# Reshaping a minibinder against the toxin RelE

The target is the bacterial addiction module toxin RelE.

Target sequence: MARKWKVYYYSESEDEESEIEIFINSKDDRNQAKILAWIEKLEELGPNLPRPYADILKDGIHELRIKLSGDQVRILYFFCYKDYVILTNQFIKRSDKVPKSEIDKAVKRREKFLKKYPEKEIGKLLS

Starting minibinder sequence: MSRYFIRPYPRADALRALLRVLRSNRGIDDEMREIAVFLVSHADRYGSPELKRLARRLRRELNRQ

Co-folded model of the target and the binder:
Amino acid sequence: MARKWKVYYYSESEDEESEIEIFINSKDDRNQAKILAWIEKLEELGPNLPRPYADILKDGIHELRIKLSGDQVRILYFFCYKDYVILTNQFIKRSDKVPKSEIDKAVKRREKFLKKYPEKEIGKLLS
Amino acid sequence: MSRYFIRPYPRADALRALLRVLRSNRGIDDEMREIAVFLVSHADRYGSPELKRLARRLRRELNRQ
Repeated sequence: MARKWKVYYYSESEDEESEIEIFINSKDDRNQAKILAWIEKLEELGPNLPRPYADILKDGIHELRIKLSGDQVRILYFFCYKDYVILTNQFIKRSDKVPKSEIDKAVKRREKFLKKYPEKEIGKLLS
Repeated sequence: MSRYFIRPYPRADALRALLRVLRSNRGIDDEMREIAVFLVSHADRYGSPELKRLARRLRRELNRQ
């Protein structure tokens, strides 16, 4: 199956690490490999990544579900343009509901991202 | 002024993290083996020359397990 999706980490500026990078770098090599492998699966499958590994939440926000050393990790993301996936934030799920604040954060980051990176410009900036 | 609200996914870092796991002299379980097989196959199929070199190193390490 050919890789179809371009995955990026949201950050507030080019000079700051993304929340996702900070999270991944805080883990040992085993957990880093696991997180990165699931991001690669998302690159390959995109919206076809099935439950229980991914799910649709609200307002176009999706979640990637990873169990790390007993923790139920969630990475939130959205799709845009032809083939982009933007990972916005992460949290450890401690209850049966995704906190509204995490979804709102992802929506706000999407609004900022789309305003900054119109489809016409994104390929030039990242190449 | 920053022009970027995104950072690229560093594809080689996944393979390097996995290589460090395989070289740690700890046996790997079935879950890590499945992850490793997936990452090697993906890098071998779609990777840059650097990623393909890492995939070959990973495959050698997997064969020693």

Every structure and every statement about binding here comes from prediction, with nothing measured.

## The second helix and its surroundings

The first mutant combines H42R and Y46F in the binder's second helix. H42 hydrogen-bonds to target E40, while Y46 rests against target M1 and A2. Predicted binding is stronger, and this mutant becomes the parent sequence, the design on which further changes are made. R42 forms salt bridges with target E40, E43 and E44, and F46 keeps the contact with target M1. A long, positive side chain probably suits this acidic patch, although the two changes are not tested separately.

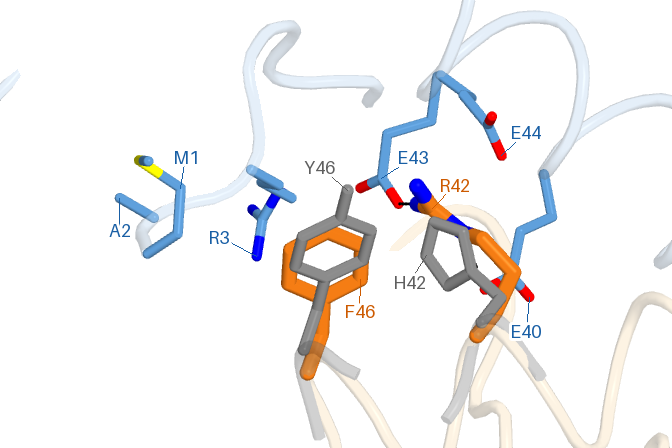
H42R and Y46F near target M1, A2, E40, E43 and E44, with old side chains in gray, new ones in orange and target residues in blue. Throughout, dashed lines are the polar contacts of just the one model drawn; the discussion ignores those that don't recur across predictions.

Next come L15F in the first helix and E34D in the second, neither at a position in steady contact with the target. Computed binding is about the same, so the parent sequence stays. The new side chains also find no lasting partner, which may be why they matter so little.

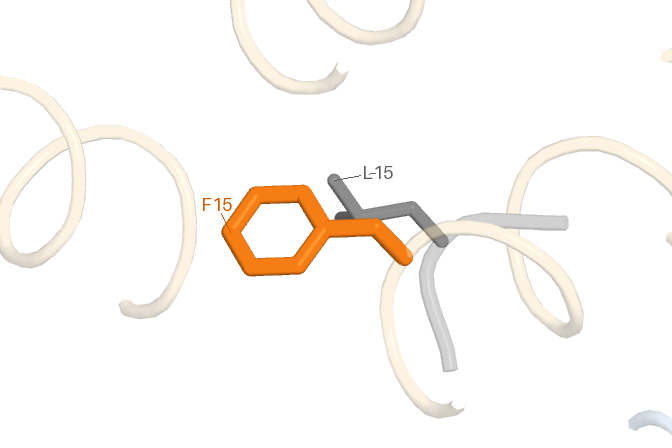
L15F, with no target residue near enough to be drawn.

Y9N, D29Y and R45K change three separate sites. Binder Y9, in the N-terminal loop, lies against target L36, I39, E40 and E43. Binder D29, between the first two helices, pairs with target R30, and R45 in the second helix pairs with target E44. The mutant is expected to be a weaker binder and is set aside. N9 and K45 hold no steady contacts, and Y29 touches target R30 without a salt bridge. Losing the broad tyrosine surface at position 9 is a plausible cost, as is losing the charge pairs.

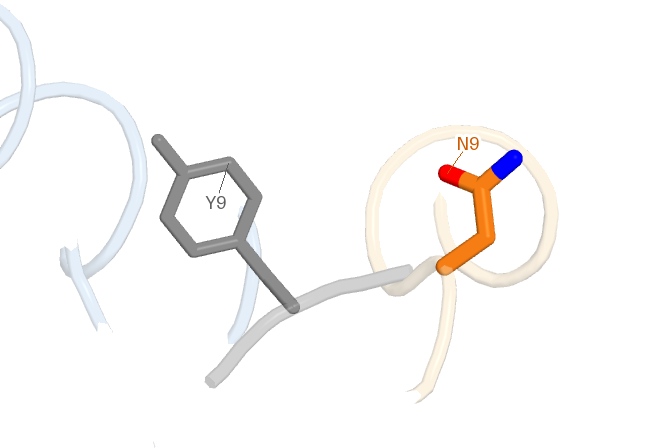
Y9N, with the old binder laid onto the new pose and no target residue close enough to show.

## Charged edges and helix contacts

R20F removes a first-helix arginine that forms a salt bridge with target D29, while I28L alters a loop residue that only grazes target R30. This mutant scores below the parent sequence. F20 hardly reaches target D29, and L28 remains marginal. A rigid aromatic ring seems a poor partner for that aspartate.

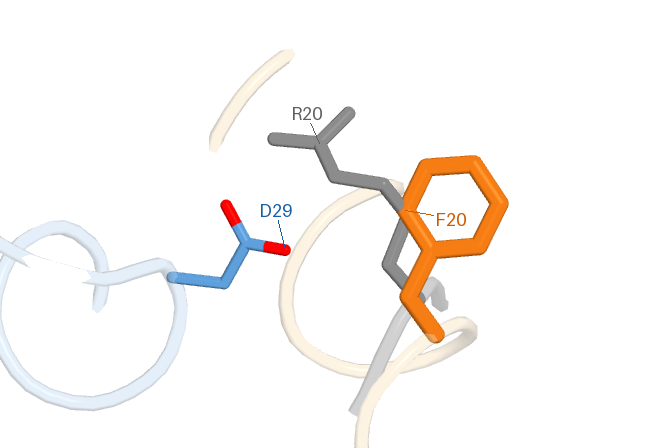
R20F beside target D29.

R11E and L39V are tried together. R11, in the first helix, pairs with target E40 and E43 but sits near the positive target R3. L39, in the second, leans on target A37 and E40. The predicted effect is neutral, and neither change is kept. E11 now pairs with target R3, and V39 retains the leucine's partners. With both charges within reach of position 11, the reversal may simply trade one attraction for another.

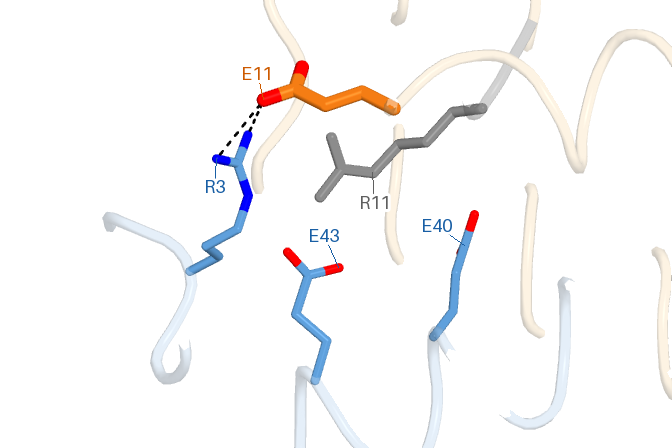
R11E among target R3, E40 and E43.

Two arginines become lysines in R3K and R45K. Binder R3 touches target E14 and lies near the like-charged target K116, while R45 pairs with target E44. The mutant scores about level with the parent sequence, which is retained. K3 only brushes target S11, E12 and S13, and both K45 and R42 go without a salt bridge to target E44. Those particular bridges therefore appear dispensable.

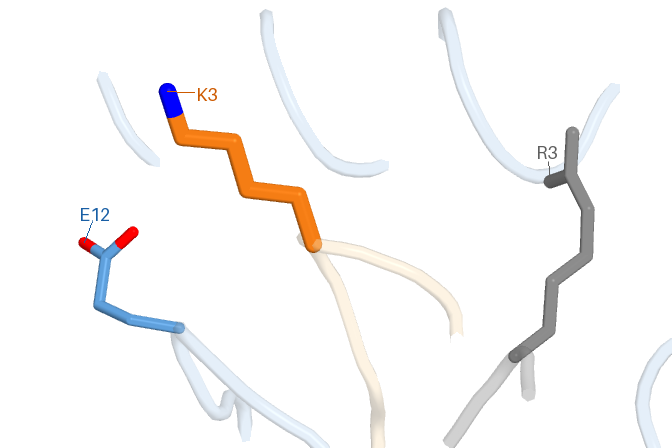
R3K near target E12, with the old binder laid onto the new pose.

I35F and R42I both fall in the second helix, where I35 sits against target K34 and A37 and R42 engages target E40, E43 and E44. Computed binding goes down sharply. No reliable bound arrangement emerges, so new contacts cannot be read. Isoleucine cannot pair with the glutamates, and phenylalanine may crowd the target helix, so either change could be responsible.

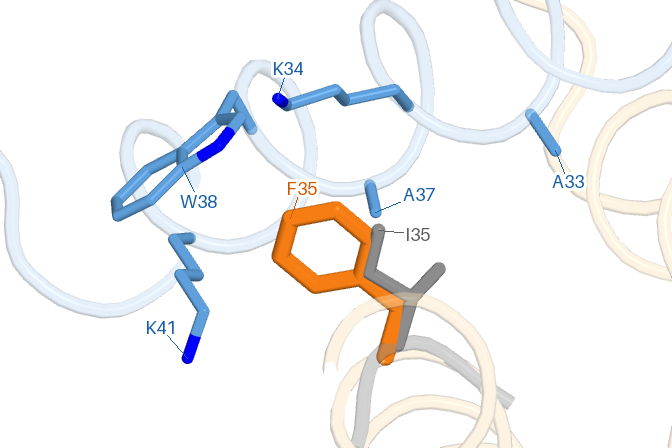
I35F with target A33, K34, A37, W38 and K41.

## The N-terminal loop and the first helix

F5H changes a loop residue lying on target Y117 and L125, and L18A shortens a first-helix residue that meets target A33. The predicted effect is positive, and both changes enter the parent sequence. H5 stays against target Y117, and its backbone hydrogen-bonds to target S11 and Y117. A18 scarcely touches target A33, while binder Y9 gains hydrogen bonds to the backbone of target V7 and L36. The loop may be better seated, or the smaller residue may let the helix settle.

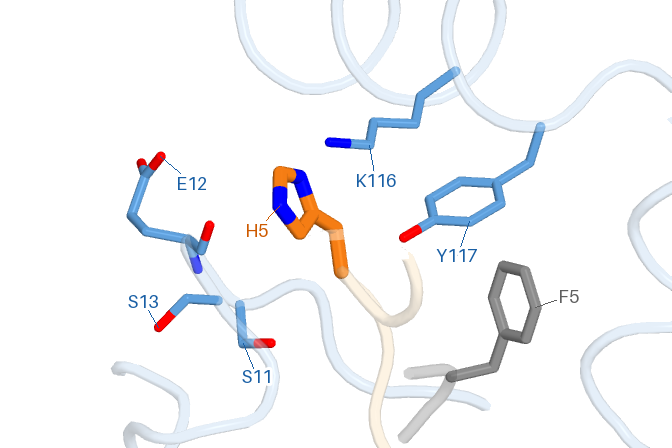
F5H near target S11, K116 and Y117, with the old binder laid onto the new pose.

The next mutant carries Y4V, R20L and R42K. Binder Y4 touches target E14 and makes a backbone hydrogen bond to target Y117, R20 pairs with target D29, and R42 with the acidic patch. Predicted binding is essentially unchanged, and the parent sequence stands. V4 finds target Y10, K112 and K116, L20 still touches target D29, and K42 bridges to target E40 and E43. Lysine apparently can supply the charge at position 42, and the salt bridge at position 20 does not look essential.

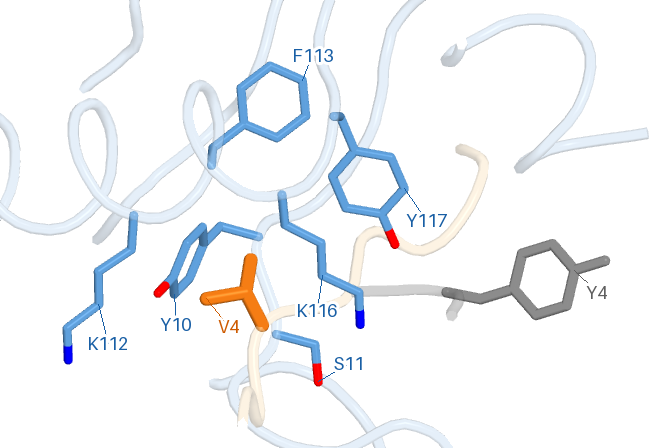
Y4V near target Y10, K112, K116 and Y117, with the old binder laid onto the new pose.

R7L comes with A14E. In the loop, R7 makes a backbone hydrogen bond with target strand residue Y9 and a salt bridge with target E21. In the first helix, A14 faces target L36. This mutant is expected to be a much weaker binder, and the prediction cannot place it with confidence. Leucine offers target E21 no polar partner, and glutamate would put bulk and charge against a target leucine, so both may contribute.

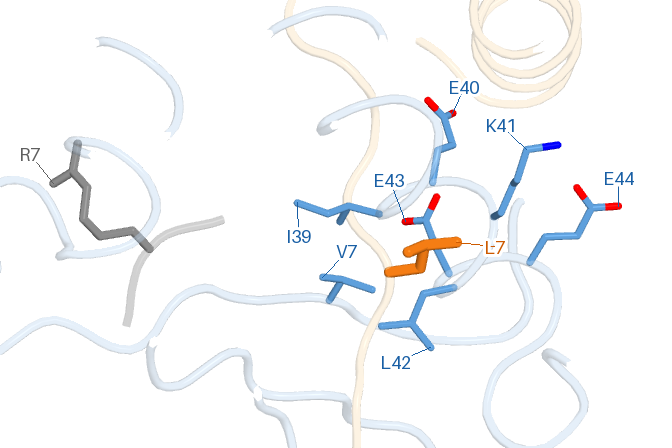
R7L, with the mutant laid onto the earlier design's pose and target V7 and I39 through E44 drawn.

I6F enlarges a loop residue nestled against target Y8, F113 and L126, and F46L replaces a ring that by now only skims target M1. Computed binding goes up, making this the new parent sequence. F6 keeps the isoleucine's partners and adds target Y117 and I122, while L46 rests on target A2. The phenyl ring probably fills this aromatic and aliphatic pocket more completely, though position 46 may share the credit.

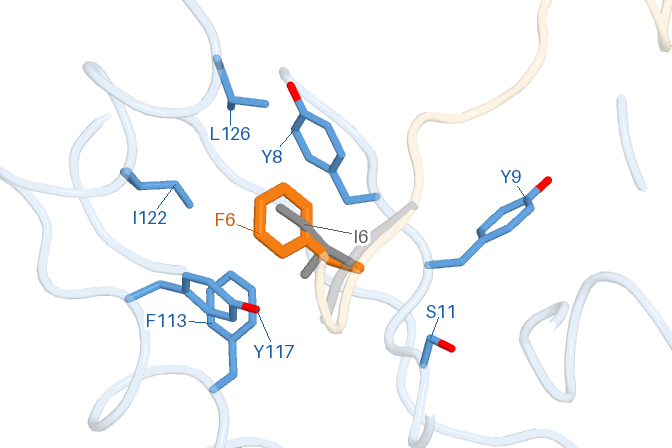
I6F among target Y8, F113, Y117, I122 and L126.

In the first helix, R11N replaces the arginine paired with target E40 and E43, and A17K lengthens a residue lying on target Q32 and A33. Predicted binding is weaker. K17 gains a salt bridge with target D29, but N11 has only a backbone hydrogen bond to target E40. The binder also shifts, with Y4 leaving target Y117 and L125 and H5 losing its backbone pairing with target S11. One new charge pair seemingly cannot repay these losses.

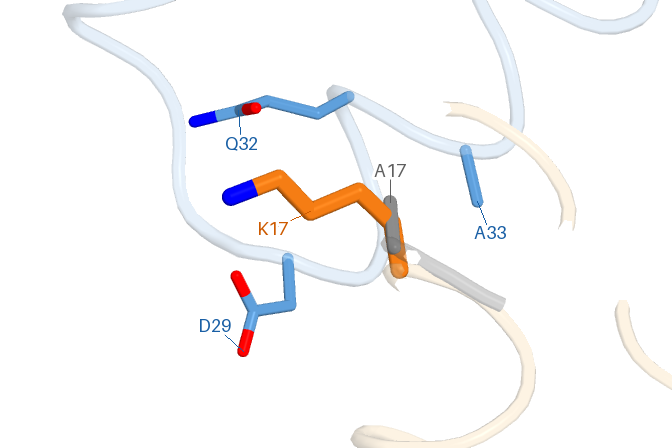
A17K beside target D29, Q32 and A33.

F6L and A18I alter the ring in the hydrophobic pocket and the alanine just within reach of target A33. The mutant scores far below the parent sequence. L6 still occupies the pocket, touching target I86 but no longer I122, and I18 meets target A33. Binder H5 and Y9 lose some hydrogen bonds. These contacts do not fully explain so large a drop, but a poorer pocket fit and renewed bulk at position 18 are both candidates.

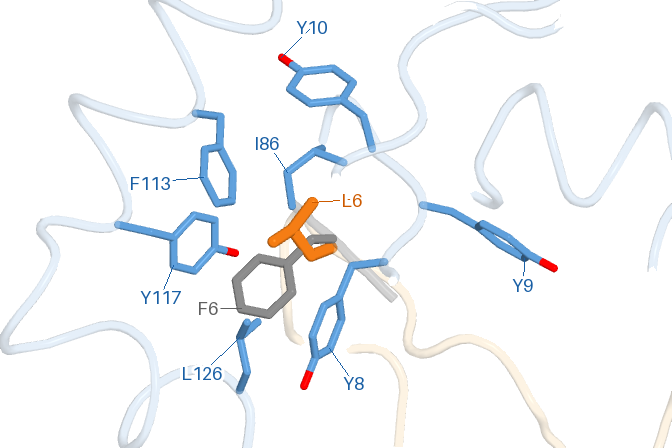
F6L among target Y8, I86, F113, Y117 and L126.

R7N and R45K replace the arginines paired with target E21 and E44, respectively. The predicted effect is negative. N7 keeps the backbone bond to target Y9 and hydrogen-bonds to target E21, while K45 makes only glancing contacts. Since R45K was tolerated alongside R3K, suspicion falls on position 7, where a short, neutral side chain may offer too little.

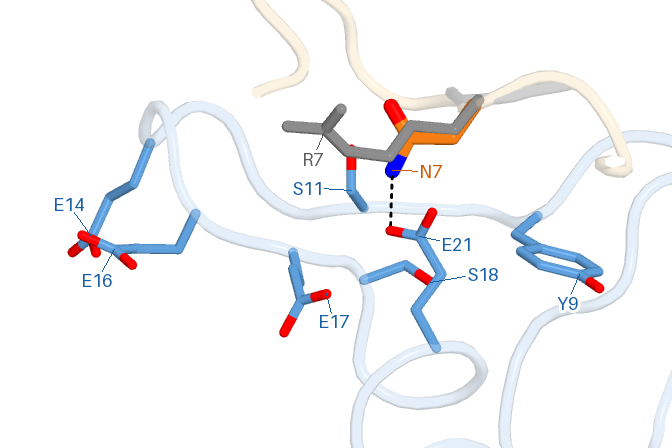
R7N near target Y9, S11, S18 and E21.

## The helical face and the strand edge

A18K is paired with L46F. A18 sits at the fringe of target A33, and L46 touches target A2. Predicted binding is far weaker. K18 makes only faint contact with target L36, F46 covers target M1 and A2, and binder H5 loses hydrogen bonds. Phenylalanine at 46 was present in earlier parent sequences, so lysine is the likelier cause, consistent with position 18 preferring a small residue.

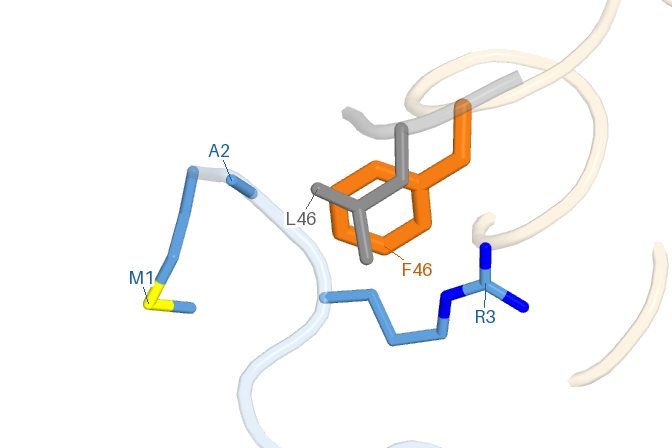
L46F beside target M1, A2 and R3.

In the second helix, L39E changes the leucine lying on target A37 and E40, and R45S removes a partner of target E44. Computed binding goes down. E39 places its negative charge next to target E40, and S45 has no lasting contact. Repulsion is a likely reason, especially as the nonpolar valine was tolerated at position 39.

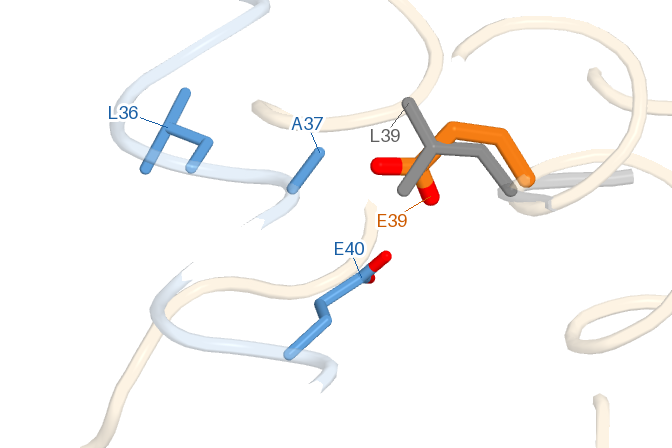
L39E near target L36, A37 and E40.

H5S, R7Y and L46F arrive together. H5 hydrogen-bonds with target S11, E12, E14 and Y117, R7 holds target Y9 and E21, and L46 touches target A2. The mutant scores above the parent sequence and replaces it. S5 keeps the backbone pairing with target S11 and hydrogen-bonds to target K116 and Y117. Y7 preserves the backbone bond to target Y9, lies against target Y9, S18 and E21, and hydrogen-bonds to the latter two. F46 touches target M1, and its backbone bonds to target R3. Tyrosine's broad ring and polar tip may more than replace the salt bridge, but no single change is isolated.

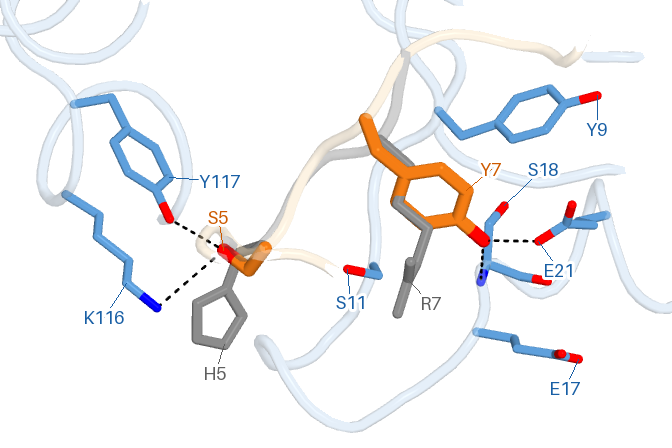
H5S and R7Y with target Y9, S11, S18, E21, K116 and Y117.

R11H, L39N and L51I place one change in each helix. R11 pairs with target E43 and lies against target R3, L39 rests on target A37, and L51 only just reaches target R3. The predicted effect is strongly negative, with no trustworthy model of the complex. The cause is thus uncertain, although a polar residue at position 39 again accompanies a loss.

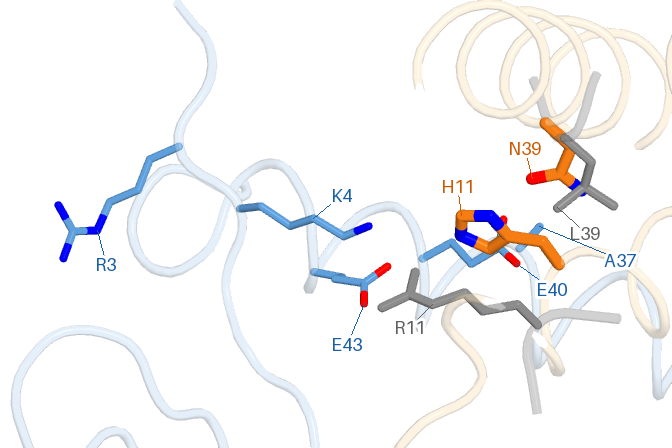
R11H and L39N with target R3, K4, A37, E40 and E43.

S2D, F6M and Y9R all lie in the N-terminal loop. S2 grazes target E14, F6 fills the hydrophobic pocket, and binder Y9 contacts target V7, Y9, I39, E40 and E43. This mutant is expected to be a weaker binder and is not kept. D2 has no steady partner, M6 leaves the pocket, and R9 pairs with target E21, away from the tyrosine's site. Binder S5 also loses hydrogen bonds, suggesting that the two rings help hold the loop in register.

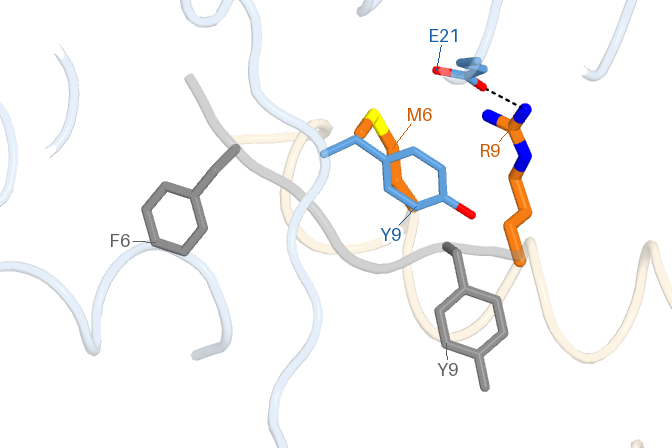
F6M and Y9R near target Y9 and E21, with the old binder laid onto the new pose.

## The whole interface

The best design is the parent sequence left by H5S, R7Y and L46F. It differs from the start by F5S, I6F, R7Y, L18A, H42R and Y46F. Its predicted binding is far stronger than the starting design's, and its interface is modelled with confidence.

Final sequence: MSRYSFYPYPRADALRAALRVLRSNRGIDDEMREIAVFLVSRADRFGSPELKRLARRLRRELNRQ

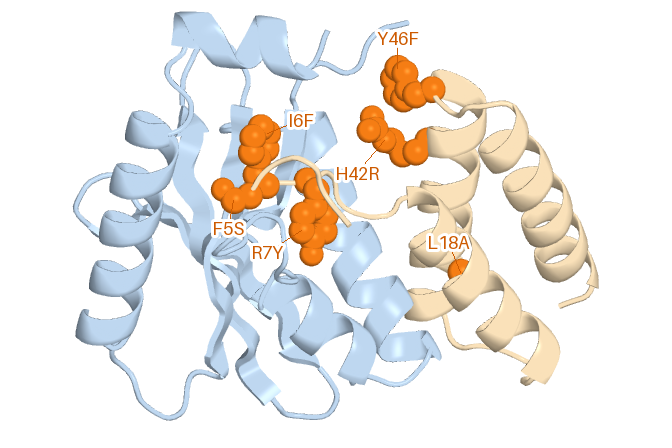
The final complex, with the target in pale blue, the binder in pale orange and side chains that differ from the start as orange spheres.

The predictions favor a binder loop that pairs its backbone with target Y9 and S11 and anchors itself with aromatic rings. Phenylalanine at position 6 suits the pocket of target Y8, F113, Y117, I122 and L126, and tyrosine at 9 spans the target's strand and helix. Position 7 does best with a large side chain able to hydrogen-bond to target E21, and position 5 with a polar one such as serine.

Along the binder's helices, they favor a positive residue at 42 facing target E40, E43 and E44, a nonpolar one at 39 against target A37, and alanine at 18 and probably at 14. Positions 3, 45 and 46 appear more forgiving. Because the changes come in groups, these preferences are inferences. Taken together, the predictions argue against removing the rings at 6 and 9, adding bulk at 14, 18 or 35, making 39 polar, or giving up the charge at 42.